# Side-chain preferences of an antibody Fv designed against the sulfur carrier protein ThiS

The starting design was an antibody Fv, comprising heavy (HC) and light (LC) variable domains, modelled against the strands and adjoining loops of the sulfur carrier protein ThiS from Bacteroidota.

Target sequence: MELTINHTLRNFDVLPKTLEALIAMELPEKKKGIAVALNNRIIPQSFWAETILNNQDSILIITATQGG

Starting design: VH: QVQLVQSGAEVKKPGSSVKVSCKASGGSFDDPLLHWVRQAPGQGLEYLGYIVLGFGATNYNEKFKGRVTITADKSTSTAYMELSSLRSEDTAVYYCAREVYQPNKEDPLYWGQGTMVTVSS VL: DVVMTQSPLSLPVTLGQPASISCRSSQSLLGANGLQNLYWFQQRPGQSPRRLIYKASNRDSGVPDRFSGSGSGTDFTLKISRVEAEDVGVYYCMQNLGLLVTFGQGTKLEIK

Folding the sequences together gives this model.
Amino acid sequence: MELTINHTLRNFDVLPKTLEALIAMELPEKKKGIAVALNNRIIPQSFWAETILNNQDSILIITATQGG
Amino acid sequence: QVQLVQSGAEVKKPGSSVKVSCKASGGSFDDPLLHWVRQAPGQGLEYLGYIVLGFGATNYNEKFKGRVTITADKSTSTAYMELSSLRSEDTAVYYCAREVYQPNKEDPLYWGQGTMVTVSS
Amino acid sequence: DVVMTQSPLSLPVTLGQPASISCRSSQSLLGANGLQNLYWFQQRPGQSPRRLIYKASNRDSGVPDRFSGSGSGTDFTLKISRVEAEDVGVYYCMQNLGLLVTFGQGTKLEIK
């Protein structure tokens, strides 16, 4: 099972079920000042918990300090 | 039923700046992307950049980096595009376009009416 | 930069006949998830652009089924099965790899 995160391929034995779970793993200490695109589509944070991940999904994590 | 209303036409001198506004009504202003696109008379569409509404993160077409600034004001549901060091070739209609998040469908895309910016001496 | 090249740039068509517009990208638009990051837009005279096709082959809401998109990788096609008078305008392909956008040059469709 695999995802692409910020253009880097990542392999998982078991995918995180949701976008929220993935972001908690990738950024356990930072939840503010980010936006997330799933397959080139921005997903609002209020919908991360209900957004199901699939094999080969592409995730782009955008920070406010780097979007500039 | 999102509507985007842009500020009125502007006539500017070379070397000055212009700031075009795009006011949204309906839908949430927080996410997702708002884009700026321009079209010179008789020419095709040219992309300027985007802002992630709600977080303020921006990204610009490299051609315009250093001259374009995209901002948003959540309290007024208004996005702005400022282009500095204007030249005659910046004469164009400037459009804003906004995606609206829908969890089970493709996000609909809405366009402003366009703002004519004329740069002449 | 991803360069988008359309052909033809001018397309005179007889009413009721099919039309076909080609778009080629300088890079594959295939995403890691198998989606094609290619879009088609229509701009009628004096109007703002309108999205017709998303992800290469999906019609946007309210777009007539005489419009269809196809292709993959670097080569894409927009087809109109039977051109109507309201189809006059300029058609653009667009890519959004990494959220930044580039457009093709446009194809002006006219009724001859």
């Amino acid at each position: 099972m695999e995802l692409t995160i910020n253009h880097t391929l990542r392999n998982f034995d078991v995918l995180p079920k949701t976008l929220e779970a993935l972001i908690a793993m990738e950024l356990p200490e930072k939840k503010k000042g980010i936006a997330v695109a799933l397959n080139n589509r921005i997903i609002p944070q209020s919908f991360w918990a209900e957004t199901i991940l699939n094999n080969q999904d592409s995730i782009l994590i955008i920070t406010a300090t780097q979007g500039g | 039923q999102v509507q985007l209303v842009q500020s009125g036409a502007e006539v500017k001198k070379p070397g000055s700046s212009v700031k075009v506004s795009c006011k949204a009504s309906g839908g949430s202003f927080d996410d997702p992307l708002l884009h700026w696109v321009r079209q010179a008379p008789g020419q095709g569409l040219e992309y300027l950049g985007y802002i992630v509404l709600g977080f303020g993160a921006t990204n610009y077409n490299e051609k315009f980096k250093g001259r374009v600034t995209i901002t948003a004001d959540k309290s007024t549901s208004t996005a702005y595009m400022e282009l500095s060091s204007l030249r005659s070739e910046d004469t164009a209609v400037y459009y804003c376009a906004r995606e609206v998040y829908q969890p089970n469908k493709e996000d609909p895309l809405y366009w402003g009416q366009g703002t004519m910016v004329t740069v002449s001496s | 930069d991803v360069v988008m090249t359309q052909s033809p740039l001018s397309l005179p068509v007889t009413l009721g006949q099919p039309a076909s517009i080609s778009c080629r990208s300088s890079q594959s638009l295939l995403g890691a998830n198998g989606l094609q990051n290619l879009y088609w837009f229509q701009q009628r005279p004096g109007q703002s652009p309108r999205r017709l096709i998303y992800k290469a082959s999906n019609r946007d809401s309210g777009v007539p089924d005489r419009f269809s998109g196809s292709g993959s990788g670097t080569d894409f096609t927009l087809k109109i099965s039977r051109v109507e008078a309201e189809d006059v305008g300029v058609y653009y392909c667009m890519q959004n790899l990494g959220l930044l956008v580039t457009f093709g040059q446009g194809t002006k469709l006219e009724i001859k």

Residues are numbered sequentially along each chain rather than by an antibody scheme. In the starting model, HC P32 and L33 of CDR-H1 rested against ThiS I42, HC D31 against ThiS P44, and HC F55 of CDR-H2 against ThiS G33, I34 and A35. CDR-H3 held ThiS R41 through backbone hydrogen bonds and a salt bridge from HC D107, while HC Y101 and P103 met ThiS F47. On the light-chain side, LC N33 and N37 hydrogen-bonded to ThiS N39 and N40, respectively, and LC L99 lay against ThiS N40 and L60.

All structures, and all judgements of whether a mutation strengthened, weakened or preserved binding, were computed rather than measured. Each variant was compared with its parent, the best design at that point.

(1) LC A32R replaced a CDR-L1 alanine that only grazed ThiS T4 and Q56. The variant scored above the starting design and became the parent. The arginine formed a salt bridge with ThiS E2 and lay against ThiS L9, while LC L99 gained contact with ThiS A37. Its length and charge probably both helped, bringing a positive group to the acidic residue and an aliphatic stem to the leucine.

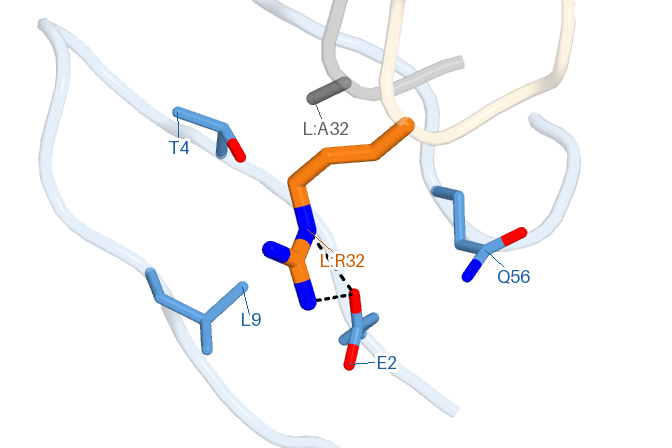
LC A32R beside ThiS E2, T4, L9 and Q56, with the old side chain in gray, the new one in orange and target residues in blue. Only one of the repeated predictions is pictured each time, with dashes for its possible hydrogen bonds; the text counts only contacts that most of the models share.

(2) LC R32S exchanged that arginine, in contact with ThiS E2 and L9, for a short polar residue. This variant was predicted to bind worse, and arginine was retained. The serine hydrogen-bonded to the backbone of ThiS Q56, and LC N33 settled against ThiS N39, but these local gains apparently did not compensate for the lost salt bridge and nonpolar contact.

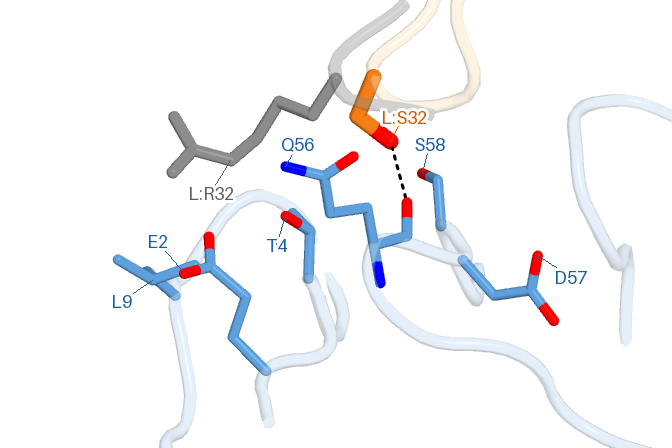
LC R32S with ThiS E2, L9, Q56 and neighbouring residues.

(3) HC F55W enlarged the CDR-H2 aromatic residue that covered ThiS G33, I34 and A35. It ranked lower than the parent and was set aside. Tryptophan touched the same residues and added a hydrogen bond to the backbone of ThiS I34, so the contacts alone did not explain the result. The bulkier ring may have been harder to accommodate.

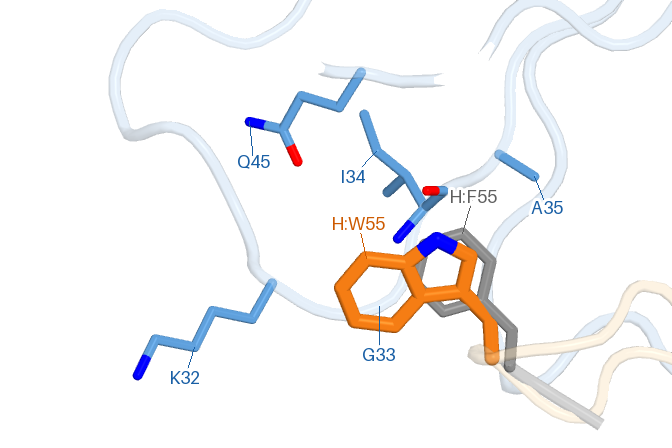
HC F55W against ThiS K32, G33, I34, A35 and Q45.

(4) HC F55I put a branched aliphatic side chain in place of the same phenylalanine over ThiS G33, I34 and A35. The mutation was predicted to be advantageous and was carried forward. Isoleucine preserved those contacts and also reached ThiS I62, T63 and A64. That a smaller residue touched more of the target suggested a better match in shape to this largely nonpolar patch.

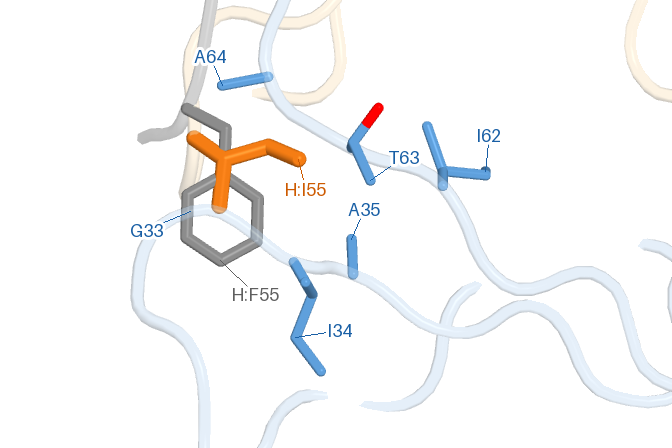
HC F55I with ThiS G33 to A35 and I62 to A64.

(5) HC P32S removed a CDR-H1 proline that rested on ThiS I42. The variant came out ahead in the prediction and became the parent. Serine made only marginal contact with ThiS I42, so no new interaction accounted for the gain. Because proline restricts the backbone and lacks an amide hydrogen, its removal may have let the loop adopt a more favourable conformation.

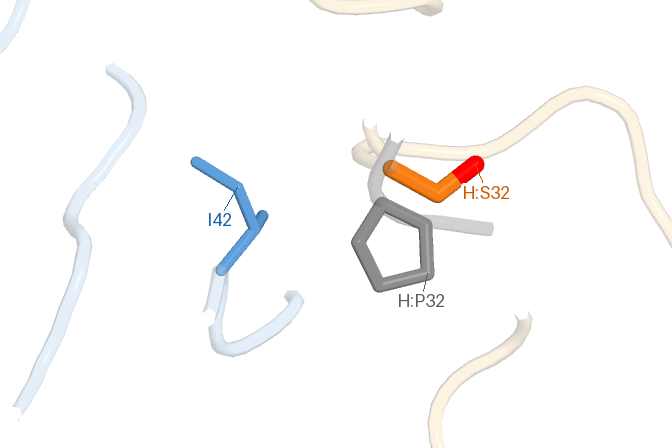
HC P32S next to ThiS I42.

(6) LC G98S added a side chain to a CDR-L3 glycine whose backbone hydrogen-bonded to ThiS N40. It ranked level with the parent and was not adopted. The serine scarcely met ThiS N40, which instead bonded to the backbones of LC N96 and L97. Hydrogen bonds in the parent from LC N37 to ThiS N40 and from LC N33 to ThiS D57 were lost. The polar network seemed to have rearranged without net benefit.

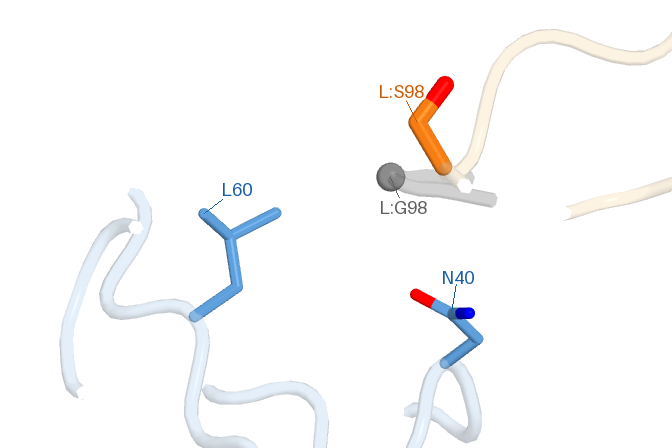
LC G98S near ThiS N40 and L60.

(7) HC I55L shifted the branch point of the residue that, in the current parent, contacted ThiS G33, I34, A35, I62 and A64. The mutation was predicted to be tolerated but offered no advantage, so isoleucine stayed. Leucine covered the same surface along with ThiS T63, consistent with a preference for a medium-sized aliphatic residue regardless of its branching.

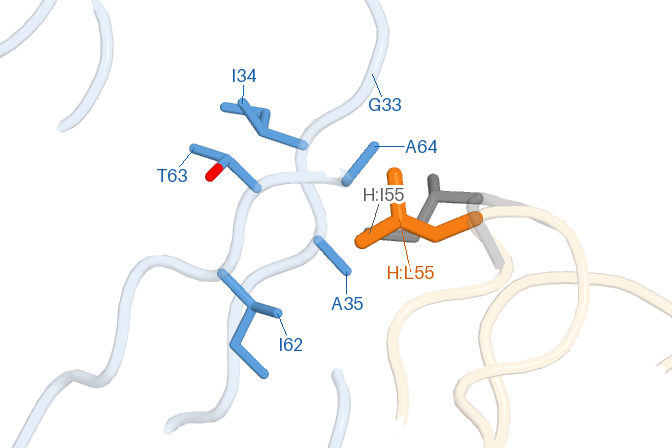
HC I55L with ThiS G33 to A35 and I62 to A64.

(8) LC N96S shortened a CDR-L3 asparagine at the edge of contact with ThiS N40. The ranking was essentially unchanged, and the parent was kept. The backbones of LC S96 and L97 hydrogen-bonded to ThiS N40, and HC V52 met ThiS I62. However, HC I55 drew away from ThiS A64, and LC N33 and N37 lost their respective bonds to ThiS D57 and N40. These gains and losses plausibly cancelled.

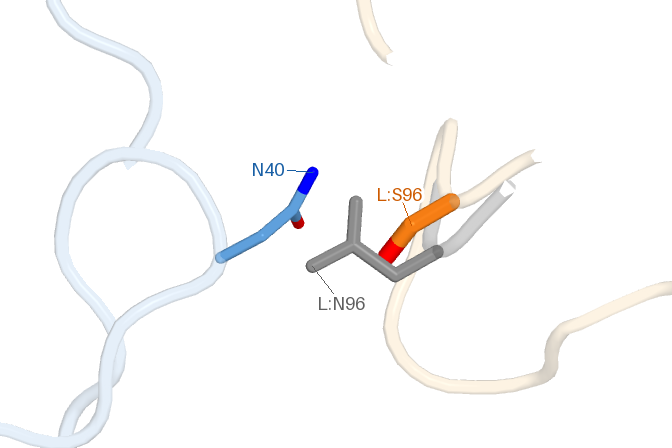
LC N96S beside ThiS N40.

(9) LC L97N introduced an amide at the adjacent leucine, which likewise only brushed ThiS N40. The variant scored about the same as the parent and was not taken further. Asparagine remained just as peripheral, although HC V52 gained contact with ThiS I62. Neither side chain appeared to contribute much to the interface.

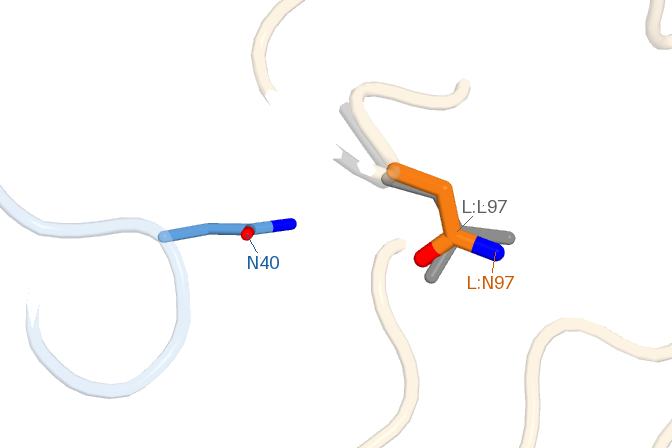
LC L97N beside ThiS N40.

(10) HC Y101F removed the hydroxyl from a CDR-H3 tyrosine lying across ThiS R41, I43, P44 and F47. Predicted binding was preserved rather than improved, and tyrosine was retained. Phenylalanine kept all of these contacts, while HC I55 lost touch with ThiS A64. The ring therefore seemed to supply the useful interaction, with the hydroxyl dispensable.

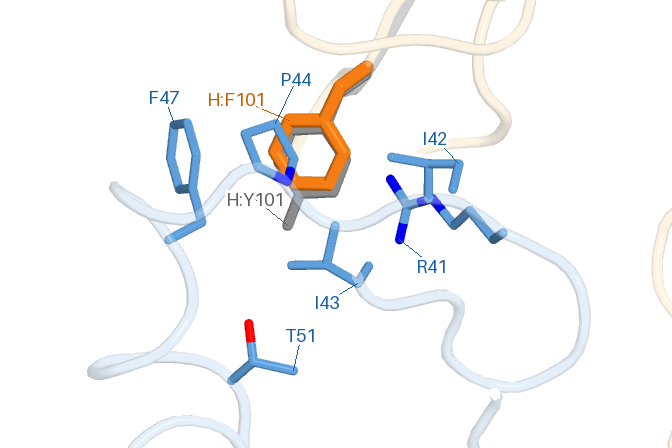
HC Y101F among ThiS R41, I43, P44, F47 and nearby residues.

(11) HC Y101K substituted a flexible, positively charged side chain for the same ring on ThiS R41, I43, P44 and F47. This mutation was predicted to be damaging and was discarded. Lysine still touched ThiS P44 and F47, but lost ThiS I43 and placed its charge close to ThiS R41. Electrostatic repulsion and the loss of a broad aromatic face were both likely contributors.

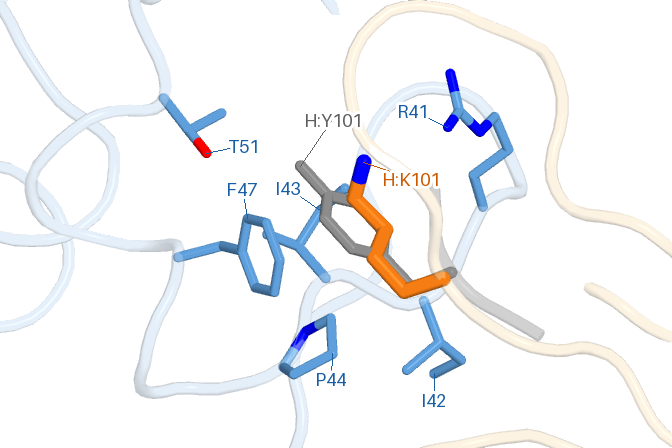
HC Y101K among ThiS R41, I43, P44, F47 and nearby residues.

(12) LC N37S shortened a CDR-L1 asparagine that hydrogen-bonded to ThiS N40. The prediction placed the variant alongside the parent, which was kept. Serine also bonded to ThiS N40, suggesting that a hydroxyl could serve as well as an amide here.

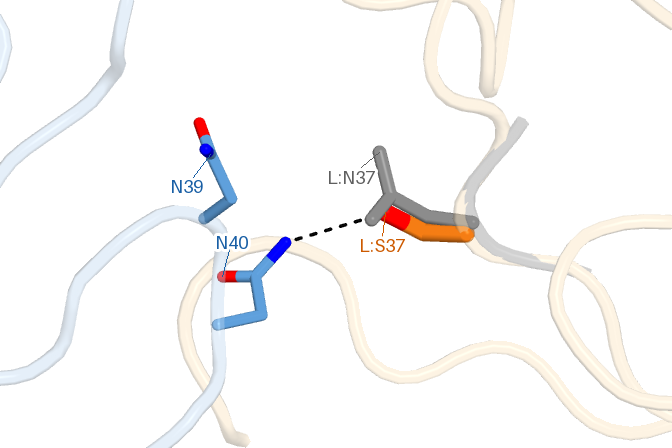
LC N37S with ThiS N39 and N40.

(13) LC G98E placed an acidic side chain on the glycine whose backbone bonded to ThiS N40. It came out neither ahead nor behind in the prediction, and glycine remained. Glutamate lay against ThiS H7, but the backbone bond disappeared, as did the bond between LC N33 and ThiS D57. The new contact may have offset these losses, although the similar result with serine implied that they cost little.

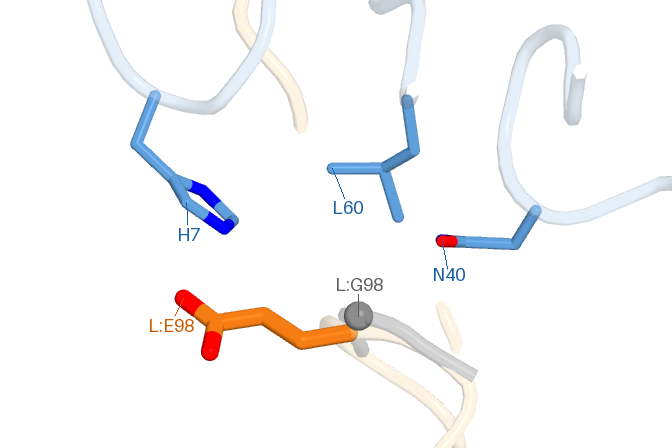
LC G98E with ThiS H7, N40 and L60.

(14) HC D30V replaced a CDR-H1 aspartate in glancing contact with ThiS P44. The variant ranked on a par with the parent and was not carried forward. Valine made no persistent contact with the target. The position probably lay too far towards the rim for either charge or hydrophobicity to matter.

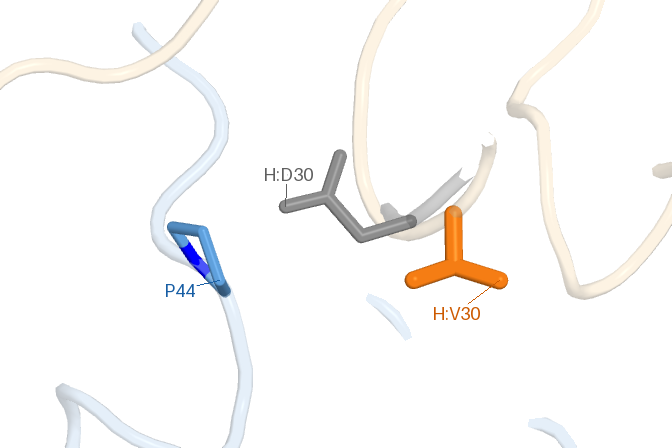
HC D30V near ThiS P44.

(15) LC N33D introduced a negative charge at a CDR-L1 asparagine that hydrogen-bonded to ThiS N39 and D57 and rested against ThiS Q56. It scored below the parent, so asparagine was kept. Aspartate touched ThiS N39 but formed neither hydrogen bond. LC R32 gained a bond to ThiS T4 while leaving ThiS L9, and the contacts of LC L35 with ThiS N39 and HC I55 with ThiS A64 were lost. The likely cause was the exchange of a hydrogen-bond donor for a carboxylate near the acidic ThiS D57.

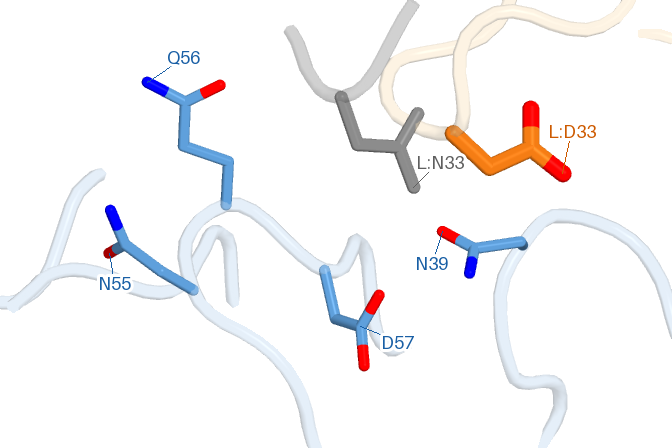
LC N33D with ThiS N39, N55, Q56 and D57.

(16) HC K105M removed the charge from a CDR-H3 lysine whose backbone hydrogen-bonded to ThiS R41. The mutation was predicted to be neutral, and the parent stood. Methionine was left in only faint contact with ThiS R41, while HC V52 met ThiS I62. Either the lysine and its backbone bond contributed little, or the contact gained elsewhere made up for them.

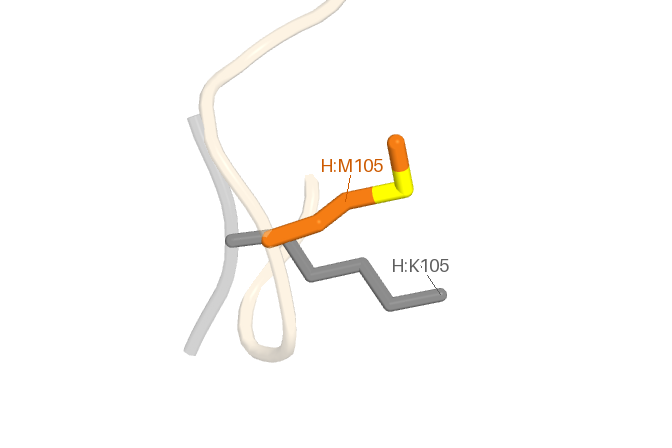
The old and new side chains of HC K105M.

(17) HC S32V put a branched nonpolar residue in place of the CDR-H1 serine that skirted ThiS I42. The variant was predicted to bind about as well as the parent, and serine was retained. Valine engaged ThiS I42 no more closely. The equivalence of these different side chains supported the inference that the earlier gain came from removing proline rather than from the serine hydroxyl.

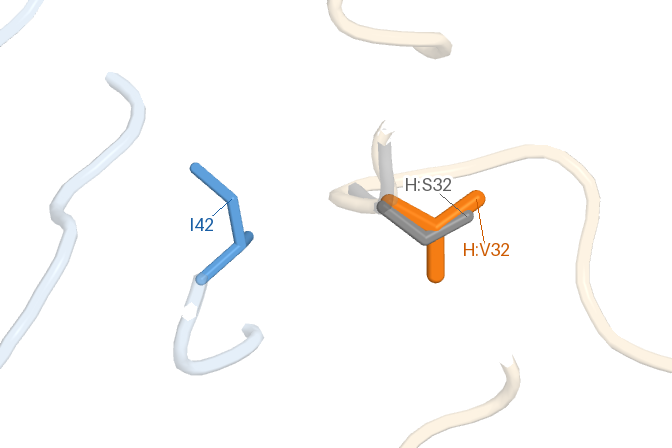
HC S32V next to ThiS I42.

The best design overall was variant 5, which combined LC A32R, HC F55I and HC P32S. It ranked far higher than the starting design, and its interface was predicted with confidence.

Final design: VH: QVQLVQSGAEVKKPGSSVKVSCKASGGSFDDSLLHWVRQAPGQGLEYLGYIVLGIGATNYNEKFKGRVTITADKSTSTAYMELSSLRSEDTAVYYCAREVYQPNKEDPLYWGQGTMVTVSS VL: DVVMTQSPLSLPVTLGQPASISCRSSQSLLGRNGLQNLYWFQQRPGQSPRRLIYKASNRDSGVPDRFSGSGSGTDFTLKISRVEAEDVGVYYCMQNLGLLVTFGQGTKLEIK

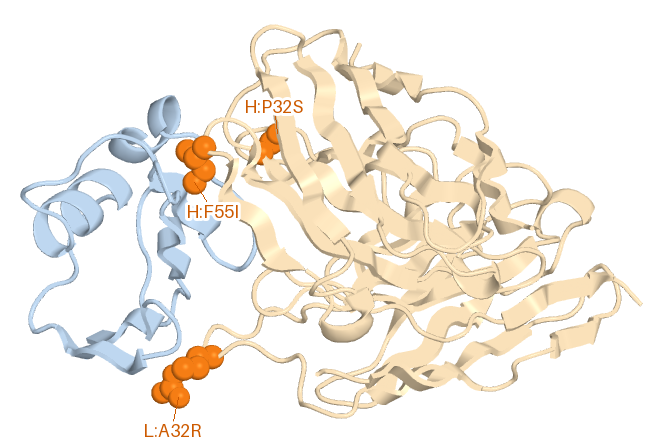
The final complex, with ThiS in pale blue, the Fv in pale orange and the side chains that differ from the start as orange spheres.

Taken together, the predictions favoured a heavy chain matched to the nonpolar surfaces of ThiS. Isoleucine or leucine at HC 55 suited the patch spanning ThiS G33 to A35 and I62 to A64, and tyrosine or phenylalanine at HC 101 suited the surface around ThiS I43, P44 and F47. In the light chain, they favoured a long, positively charged arginine at LC 32, reaching ThiS E2 and L9, and a neutral hydrogen-bonding asparagine at LC 33, facing ThiS N39 and D57. The final model also retained the salt bridge from HC D107 to ThiS R41 and the packing of HC L33, HC P103 and LC L99, although these positions were not varied.

The predictions disfavoured aromatic bulk at HC 55, a short side chain at LC 32, and proline at HC 32, where serine and valine served about equally. They also argued against like charges at the interface, whether lysine at HC 101 beside ThiS R41 or aspartate at LC 33 near ThiS D57. The substitutions examined at HC 30, HC 105, LC 37 and LC 96 to 98 made little difference, and rearranging the hydrogen bonds around ThiS N40 brought no predicted gain in binding.